The binder covered a shallow face of the target on which strand residues formed a mostly greasy floor and the surrounding loops supplied charge and exposed backbone. The target was a bacterial protein of the 2'-5' RNA ligase family, possibly one domain of it, and the binder was a 64-residue helical minibinder. Structures and binding outcomes alike are computed inferences here, not observations, and whether any of these designs really binds is unknown.

Target sequence: MQGVVSLLDDRHYARVEAIWEELGQKFDVRGMYVTPYPHFSFQVAESYDAEACEAYLRGLAARARPFRVRTAGLGIFTVANPILYVPVVRSPALSELHGEIWQGVRQIVPGAVAHYYNPDEWAPHITLAQGDIDPDKLAEIVRTLSRRNFHWEITINNLAIIYDTGKQQGVRCRFDFGCAGG

Starting binder sequence: PTREERIAALTEEDRENFEFLVARMPFQALWQLRKLKREGEVSPEARRRAEGLEALMEYMRERQ

Predicted starting complex, target first:
């Protein structure tokens, strides 16, 4: 399984890591560590043509400039083991970047692409808690977090490819956005 | 047993929940399946569910 993502900027990366540590200590929640690098995803697929995908993302990142987006509190994906996340607001700039990635990368995917990453369904999110979460644990996590500020202004400054094979996980590559305007 | 038979052995709730995860949170879907497969080493019920969920994921790949 592979994903085209933005890794969070350093400040918010560290903030999410601290939240994950706290949730692990207080509630024994570890499922967010399936991808142990704070991020949100533009697309997820079984695999990509690695050389073609890396070349495409490198070129896209080189012509992009850093921009800011807002987050919008807390959200829950309602399933048997609920997922708590920070919603990322789809600004025009973010939606345009997503559209470029969707068009460029989908042509080099030899396997299946996750359905909810098409432009009509995309809900960008930063996972805070997932895996082995029952309703009582979810309630306690929300009690702990809901009075904190999750209305952030985050900087989008990179594209990366992440992966998990079941035995290994990591960041395959990272391309920082261009330094235009310095 | 066939893939269709393995999927049919799942409850409707298991199918609906896992279909959502594969579509929205596929890294998490795989993590859940791997965990269930480990449980299936000592639980025949968990093993049957894991085989059904794995078959369901394969079916969904083909229909995209």
């Amino acid at each position: 399984m592979q994903g085209v993502v933005s890794l969070l900027d350093d400040r918010h990366y560290a903030r999410v890591e601290a939240i994950w540590e706290e949730l692990g200590q207080k509630f024994d929640v570890r499922g967010m560590y399936v991808t142990p690098y704070p991020h949100f995803s533009f697309q997820v697929a079984e695999s990509y043509d690695a050389e073609a995908c890396e070349a495409y993302l490198r070129g896209l990142a080189a012509r992009a400039r850093p921009f800011r987006v807002r987050t919008a509190g807390l959200g829950i994906f309602t399933v048997a083991n609920p997922i708590l996340y920070v919603p990322v607001v789809r600004s025009p700039a973010l939606s345009e970047l997503h559209g470029e990635i969707w068009q460029g990368v989908r042509q080099i995917v030899p396997g299946a692409v996750a359905h909810y990453y098409n432009p009509d369904e995309w809900a960008p999110h930063i996972t805070l808690a997932q895996g082995d979460i029952d309703p009582d644990k979810l309630a306690e996590i929300v009690r702990t977090l809901s009075r904190r500020n999750f209305h952030w202004e985050i900087t989008i400054n990179n594209l990366a490819i992440i992966y998990d094979t079941g035995k290994q996980q990591g960041v395959r590559c990272r391309f920082d956005f261009g330094c235009a305007g310095g | 047993p066939t893939r269709e038979e393995r999927i049919a052995a799942l409850t409707e709730e298991d199918r609906e929940n896992f279909e959502f995860l594969v579509a929205r949170m596929p890294f998490q879907a795989l993590w859940q399946l791997r965990k269930l497969k480990r449980e299936g080493e000592v639980s025949p019920e968990a093993r049957r569910r894991a085989e059904g969920l794995e078959a369901l994921m394969e079916y969904m790949r083909e229909r995209q």

In the starting model, three parts of the binder met this face. On its second helix, Asn17, Phe20, Ala23 and Arg24 lay along target residues Phe77 to Ala80 and the stretch from Tyr116 to Glu121. Met25, in the loop that followed, sat over Phe77, Ile83 and His125. The third helix brought Pro26, Phe27 and Leu30 to the strand floor around Met1 and Val44, while Arg34 and Lys35 formed salt bridges with the target's Asp164 and Asp132. Near the binder's C-terminus, Arg61 paired with target Glu46. This design served as the first template.

The first variant carried Ala23Ile, on the second helix. Ala23 had packed against the target's Tyr116 and shared a backbone-to-backbone hydrogen bond with it. Following this mutation, the binder was predicted to bind the target more weakly than the template, which was kept. Ile23 made only marginal contact with Tyr116, Tyr117 and Glu121, the backbone bond was gone, and neighbouring Phe20 and Arg24 lost their packing on Tyr116. The larger side chain probably crowded a place where the helix ran close to the target.

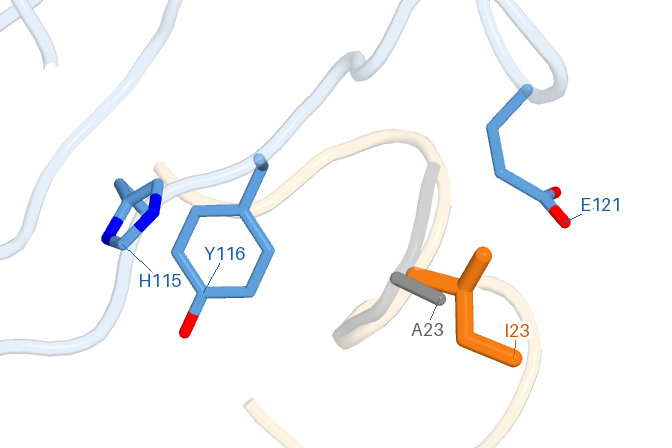
Close-up of Ala23Ile, with the old side chain in gray, the new one in orange and target residues His115, Tyr116 and Glu121 in blue. Dashes in these pictures mark polar contacts in a single prediction; the text follows the consensus of the predictions, so the two can differ.

The next variant was Arg24Val, one position along. Arg24 had packed on the target's Phe77 and Tyr116, its side chain had hydrogen-bonded to the backbone of Glu121, and its own backbone had bonded to Tyr117. In essence, Arg24Val pushed predicted binding downward, and the template stood. Val24 kept the packing and the backbone bond, but could not replace the side-chain bond to Glu121. Loss of the positive, polar group is the likely reason.

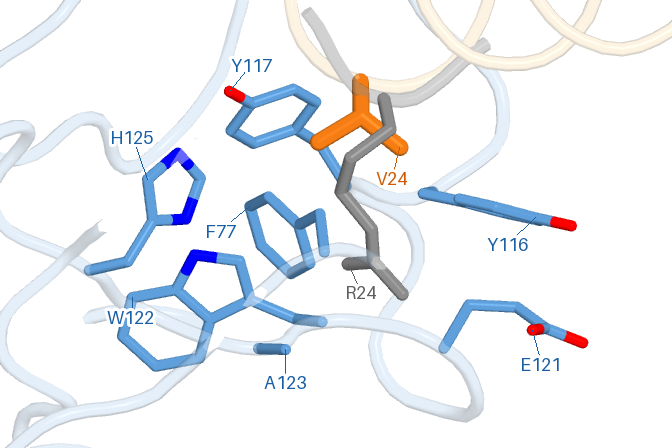
Close-up of Arg24Val, with target residues Phe77, Tyr116, Tyr117, Glu121, Trp122, Ala123 and His125.

Gln32Leu followed, on the third helix, where Gln32 had only grazed the target's Gly131. When this mutation was introduced into the template, predicted binding improved, and Gln32Leu was carried forward. Leu32 itself made only slight contact, now with Asn81. Elsewhere, the binder's Asn17 gained packing and a hydrogen bond with Asn81, and Trp31 packed on Gly131. A nonpolar side chain may suit this edge better than an amide, although so few direct contacts leave the gain only partly explained.

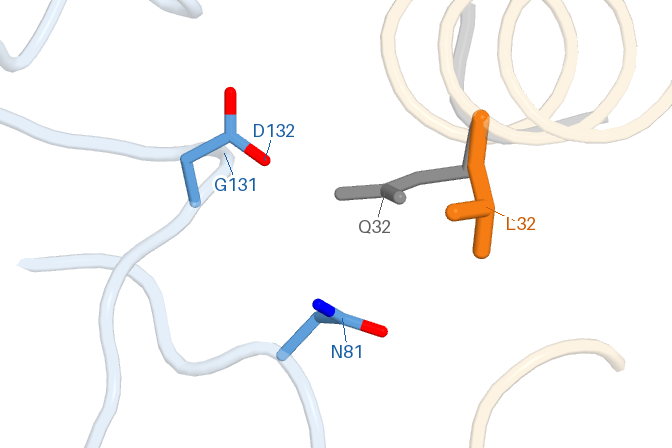
Close-up of Gln32Leu, with target residues Asn81, Gly131 and Asp132.

Phe27Ser came next. Phe27 reached more of the target than any other binder residue, packing on Met1, Gln2, Gly3, Val34, Thr35, Val44, Ile162, Tyr163 and Asp164. Following Phe27Ser, the binder was predicted to bind far more weakly, and the template was unchanged. The model no longer placed the binder reliably, so no new contacts could be read. A small polar serine could hardly fill the space left by a large aromatic ring on a largely nonpolar floor.

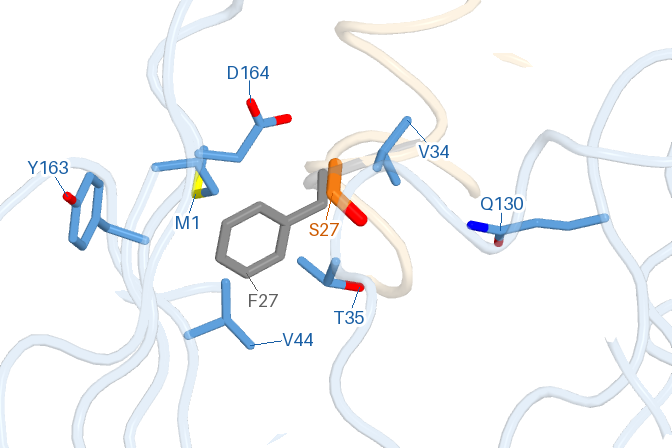
Close-up of Phe27Ser, with target residues Met1, Val34, Thr35, Val44, Gln130, Tyr163 and Asp164.

Leu21Val altered the second helix at a residue that had made only light contact with the target's Asn81 and Ile83. This mutation pushed predicted binding sharply downward, and the template was retained. Val21 had no lasting contact with the target. Glu13 also lost its packing on Ala80, and Asn17 its hydrogen bonds to Asn81. The shorter side chain probably failed to reach the surface, but so large a drop from so light a contact is not fully explained.

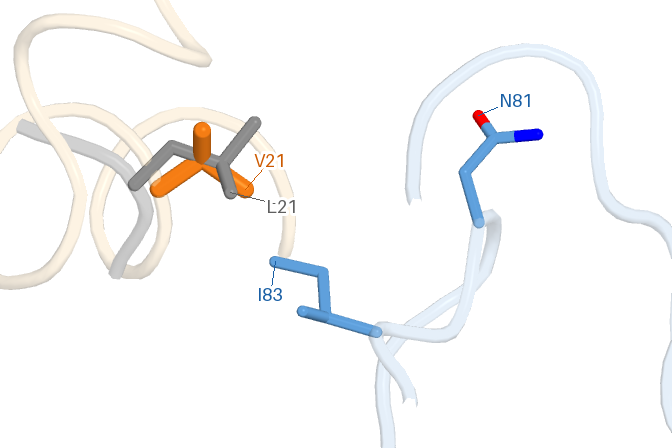
Close-up of Leu21Val, with target residues Asn81 and Ile83.

In the variant Arg34Leu, the residue replaced had formed a salt bridge with the target's Asp164 and packed on Gly166. When the mutation was introduced into the template, predicted binding was severely weakened, and the template remained in place. Again the binder had no trustworthy placement from which to read contacts. Leucine has no charge with which to answer Asp164, which is the likeliest cause.

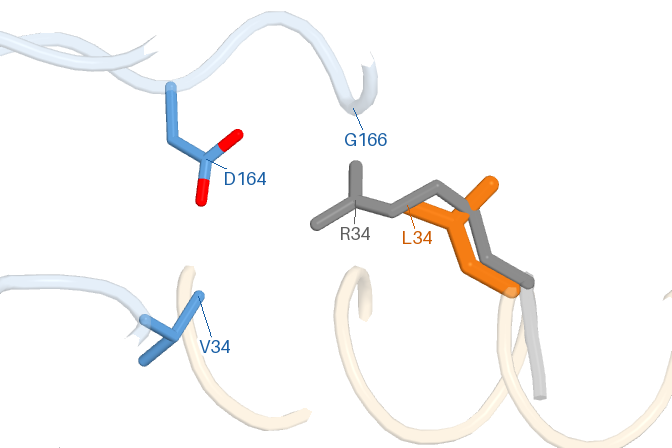
Close-up of Arg34Leu, with target residues Val34, Asp164 and Gly166.

Arg24Tyr returned to the second helix. In the current template, the Arg24 side chain hydrogen-bonded to the backbone of both Tyr116 and Glu121, alongside its packing on Phe77 and Tyr116 and its backbone bond to Tyr117. Following Arg24Tyr, the binder was predicted to bind the target far more weakly, and the template was kept. Tyr24 retained the packing on Tyr116 and the backbone bond, but lost Phe77 and both side-chain bonds. Asn17 also let go of the Asn81 side chain, and Ala23 of its backbone bond to Tyr116. As with valine, the positive charge was missing; an aromatic ring did not make up for it.

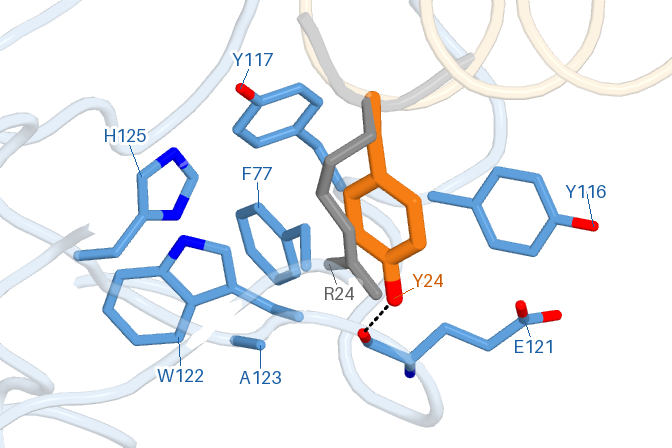
Close-up of Arg24Tyr, with target residues Phe77, Tyr116, Tyr117, Glu121, Trp122, Ala123 and His125.

Met25Ser changed the loop between the second and third helices, where Met25 had packed on the target's Phe77, Ile83 and His125. The mutation pushed predicted binding upward, and it joined Gln32Leu in the template. Ser25 made only light contact with Ile83 and Gln130. Meanwhile, Leu21 gained packing on Ile83, Ala23 gained a backbone bond with His115, and Arg24 gave up its bond to Glu121. A smaller side chain may have let the neighbouring helix settle closer, but the contacts do not settle the matter.

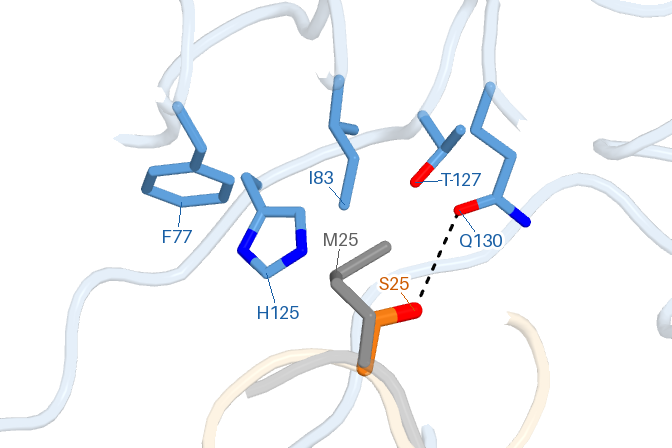
Close-up of Met25Ser, with target residues Phe77, Ile83, His125, Thr127 and Gln130.

Asn17Tyr replaced a residue that packed on the target's Ala80 and Asn81 and hydrogen-bonded to the backbone of both, as well as to the Asn81 side chain. When it was introduced into the template, predicted binding was weakened, and the template stayed as it was. Tyr17 packed on Val79, Ala80 and Asn81 but made none of those hydrogen bonds. Its greater contact area apparently did not repay the lost polar pairing.

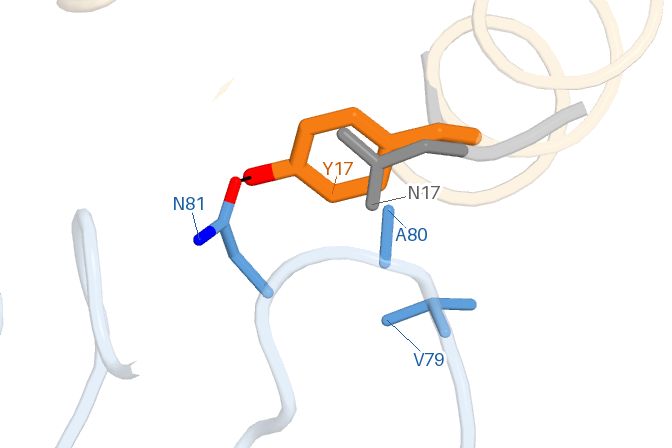
Close-up of Asn17Tyr, with target residues Val79, Ala80 and Asn81.

Ser25Ile acted on the serine now in the template, which lightly touched the target's Ile83 and Gln130. Following this mutation, the binder was predicted to bind far more weakly, and Ser25 was retained. No dependable placement emerged. Isoleucine is bulkier and wholly nonpolar, and either property may have been unwelcome in this loop.

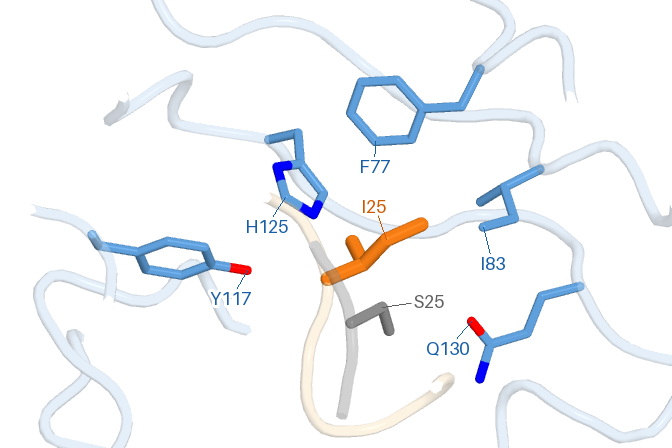
Close-up of Ser25Ile, with target residues Phe77, Ile83, Tyr117, His125 and Gln130.

Ala23Asp revisited the position of the first variant. Ala23 now shared backbone bonds with the target's His115 and Tyr116 and packed on Tyr116. Ala23Asp moved predicted binding essentially nowhere, and the template was not replaced. Asp23 packed on both residues and kept the backbone bond with Tyr116, though not the one with His115. Aspartate is smaller than isoleucine, which may be why it was tolerated.

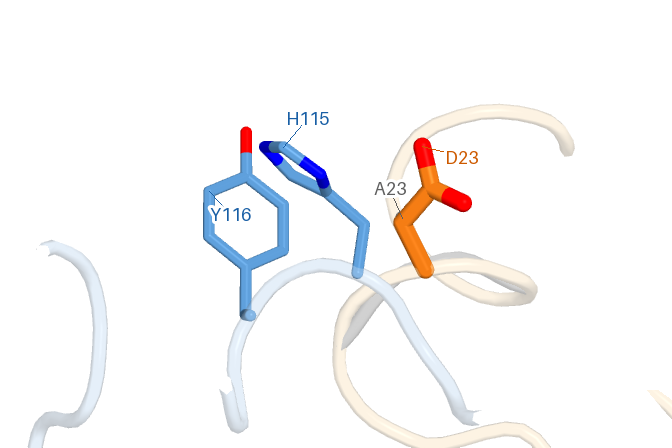
Close-up of Ala23Asp, with target residues His115 and Tyr116.

Leu32Asn altered the leucine carried forward earlier, which by now packed on the target's Asn81. When the mutation was introduced into the template, predicted binding was weakened, and Leu32 was kept. Asn32 held no steady contact, and losses spread to Leu21, Ala23 and Phe27, which gave up contacts with Ile83, His115 and Val34 respectively. The shorter, polar side chain probably suited this edge less well, in keeping with the earlier result for glutamine.

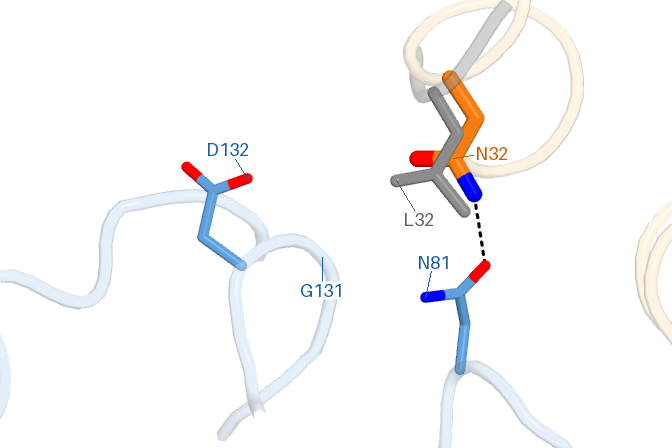
Close-up of Leu32Asn, with target residues Asn81, Gly131 and Asp132.

Arg24Trp was the next variant. Arg24 still packed on the target's Phe77 and Tyr116 and held its backbone bond to Tyr117, but no longer bonded to Glu121. Following Arg24Trp, the binder was predicted to bind far more weakly, and the template was unchanged. Trp24 kept all those contacts and added Ala123, while Phe20, Leu21 and Ala23 lost contacts nearby. The missing positive charge remains a consistent explanation, and the ring's bulk may have added to the harm.

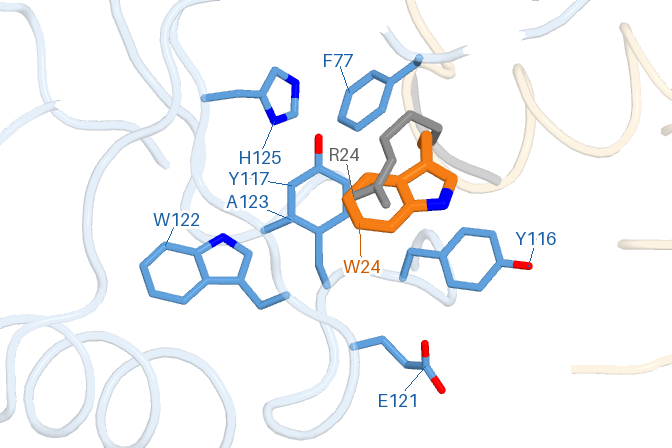
Close-up of Arg24Trp, with target residues Phe77, Tyr116, Tyr117, Glu121, Trp122, Ala123 and His125.

Pro26Ala changed the start of the third helix, where Pro26 packed on the target's Met1, Val44 and Ala114. The mutation pushed predicted binding steeply downward, and Pro26 was kept. Ala26 still packed on Met1 and Val44 and gained a backbone bond to Tyr117, but lost Ala114. Asn17 also lost its hydrogen bonds to Asn81. The smaller side chain filled less of the surface, though that alone may not account for so large a fall.

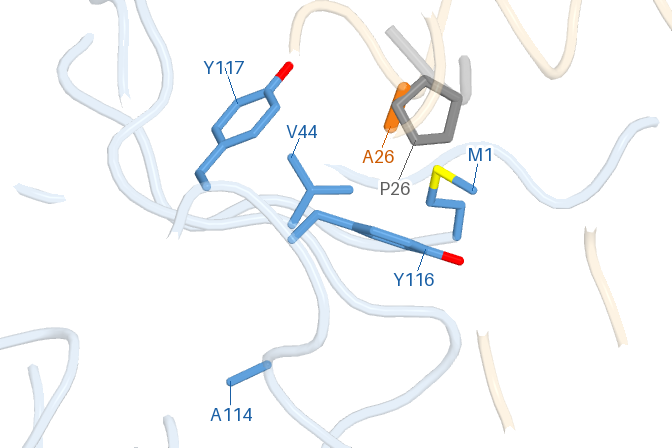
Close-up of Pro26Ala, with target residues Met1, Val44, Ala114, Tyr116 and Tyr117.

Glu13Met lay near the start of the second helix, where Glu13 packed on the target's Ala80. When it was introduced into the template, predicted binding was left essentially unchanged, and the template stood. Met13 packed on the same alanine. With no charged partner there, the loss of the negative charge seemingly mattered little.

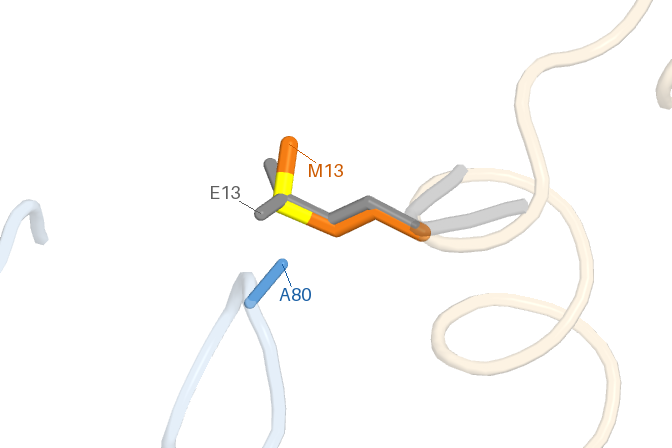
Close-up of Glu13Met, with target residue Ala80.

Arg24Phe placed another aromatic residue at position 24, where Arg24 packed on the target's Phe77 and Tyr116 and bonded through its backbone to Tyr117. Following Arg24Phe, the binder was predicted to bind the target far more weakly, and Arg24 was retained. Phe24 preserved these contacts and added His125, while Leu21 lost its packing on Ile83. More aromatic contact was again no substitute for arginine, which points once more to its charge.

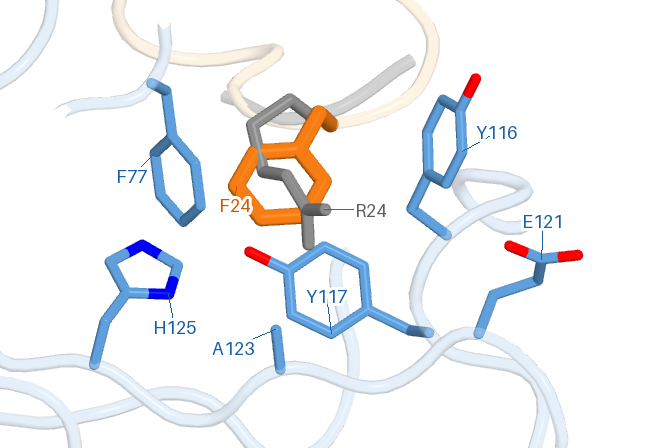
Close-up of Arg24Phe, with target residues Phe77, Tyr116, Tyr117, Glu121, Ala123 and His125.

Phe20Ile affected a second-helix residue that packed on the target's Phe77, Val79 and Tyr116. This mutation pushed predicted binding downward, and the template was kept. Ile20 touched only Val79, and both Leu21's packing on Ile83 and Ala23's backbone bond with His115 disappeared. The smaller, non-aromatic side chain probably could not span the two target rings.

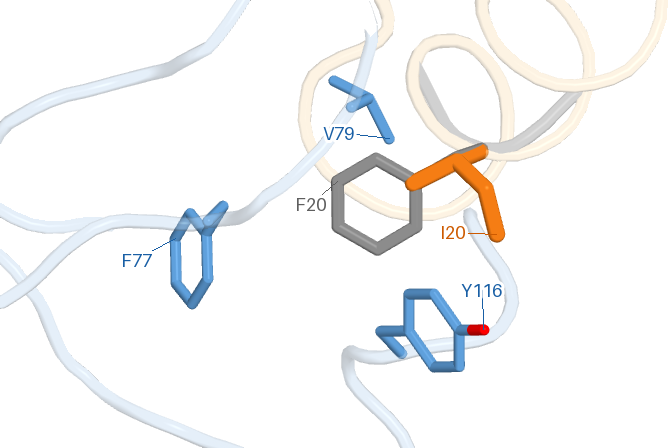
Close-up of Phe20Ile, with target residues Phe77, Val79 and Tyr116.

Leu32Ile exchanged one aliphatic side chain for another where Leu32 packed on the target's Asn81. When the mutation was introduced into the template, predicted binding was left essentially unchanged, and Leu32 stayed. Ile32 packed on the same asparagine, as might be expected from its similar size and equally nonpolar character.

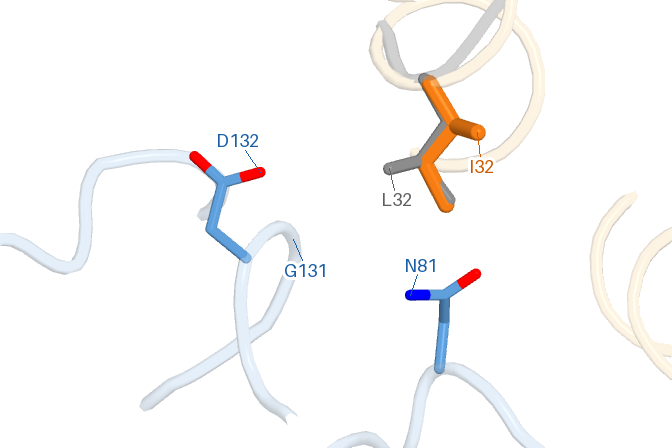
Close-up of Leu32Ile, with target residues Asn81, Gly131 and Asp132.

The best design overall was therefore the starting binder with Gln32Leu and Met25Ser, and its predicted binding was far stronger than that of the starting design.

Final binder sequence: PTREERIAALTEEDRENFEFLVARSPFQALWLLRKLKREGEVSPEARRRAEGLEALMEYMRERQ

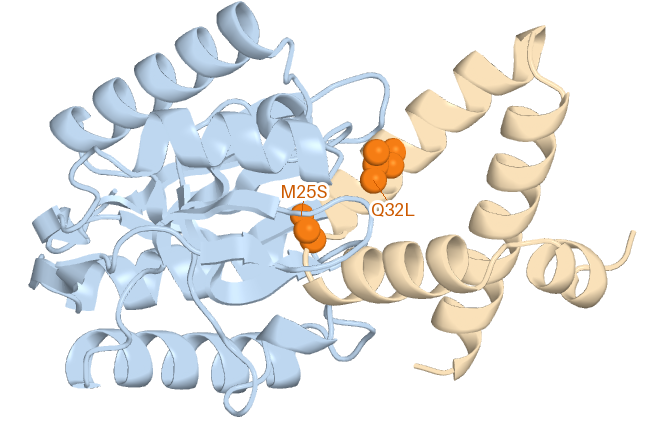
The whole final complex, with the target in pale blue, the binder in pale orange and the side chains that differ from the starting design, Ser25 and Leu32, as orange spheres.

Taken together, the predictions favored a binder that matched each part of this surface with a different chemistry. The strand floor around Met1, Val44 and Ile162 called for a large aromatic side chain, supplied by Phe27, with Pro26 beside it. Phe20 served the target's Phe77 and Tyr116 better than isoleucine did, and Leu21 was preferred to the shorter valine. Polar partners mattered at the rim: Arg34 opposite Asp164, and Asn17 against Ala80 and Asn81. Arg24 outperformed valine, tyrosine, tryptophan and phenylalanine, even where those replacements kept its packing, so a positive charge appears valuable there, although lysine was not tested. Position 32 favored leucine or isoleucine over glutamine or asparagine. Position 25 favored small, polar serine over methionine and isoleucine, for reasons the contacts leave open. Position 23 accepted alanine or aspartate but not isoleucine, and position 13 was indifferent to glutamate or methionine. What the predictions advised against was trimming the side chains that fill the floor, removing charge opposite Asp164, and adding greasy bulk at positions 23, 24 and 25 merely to gain contact.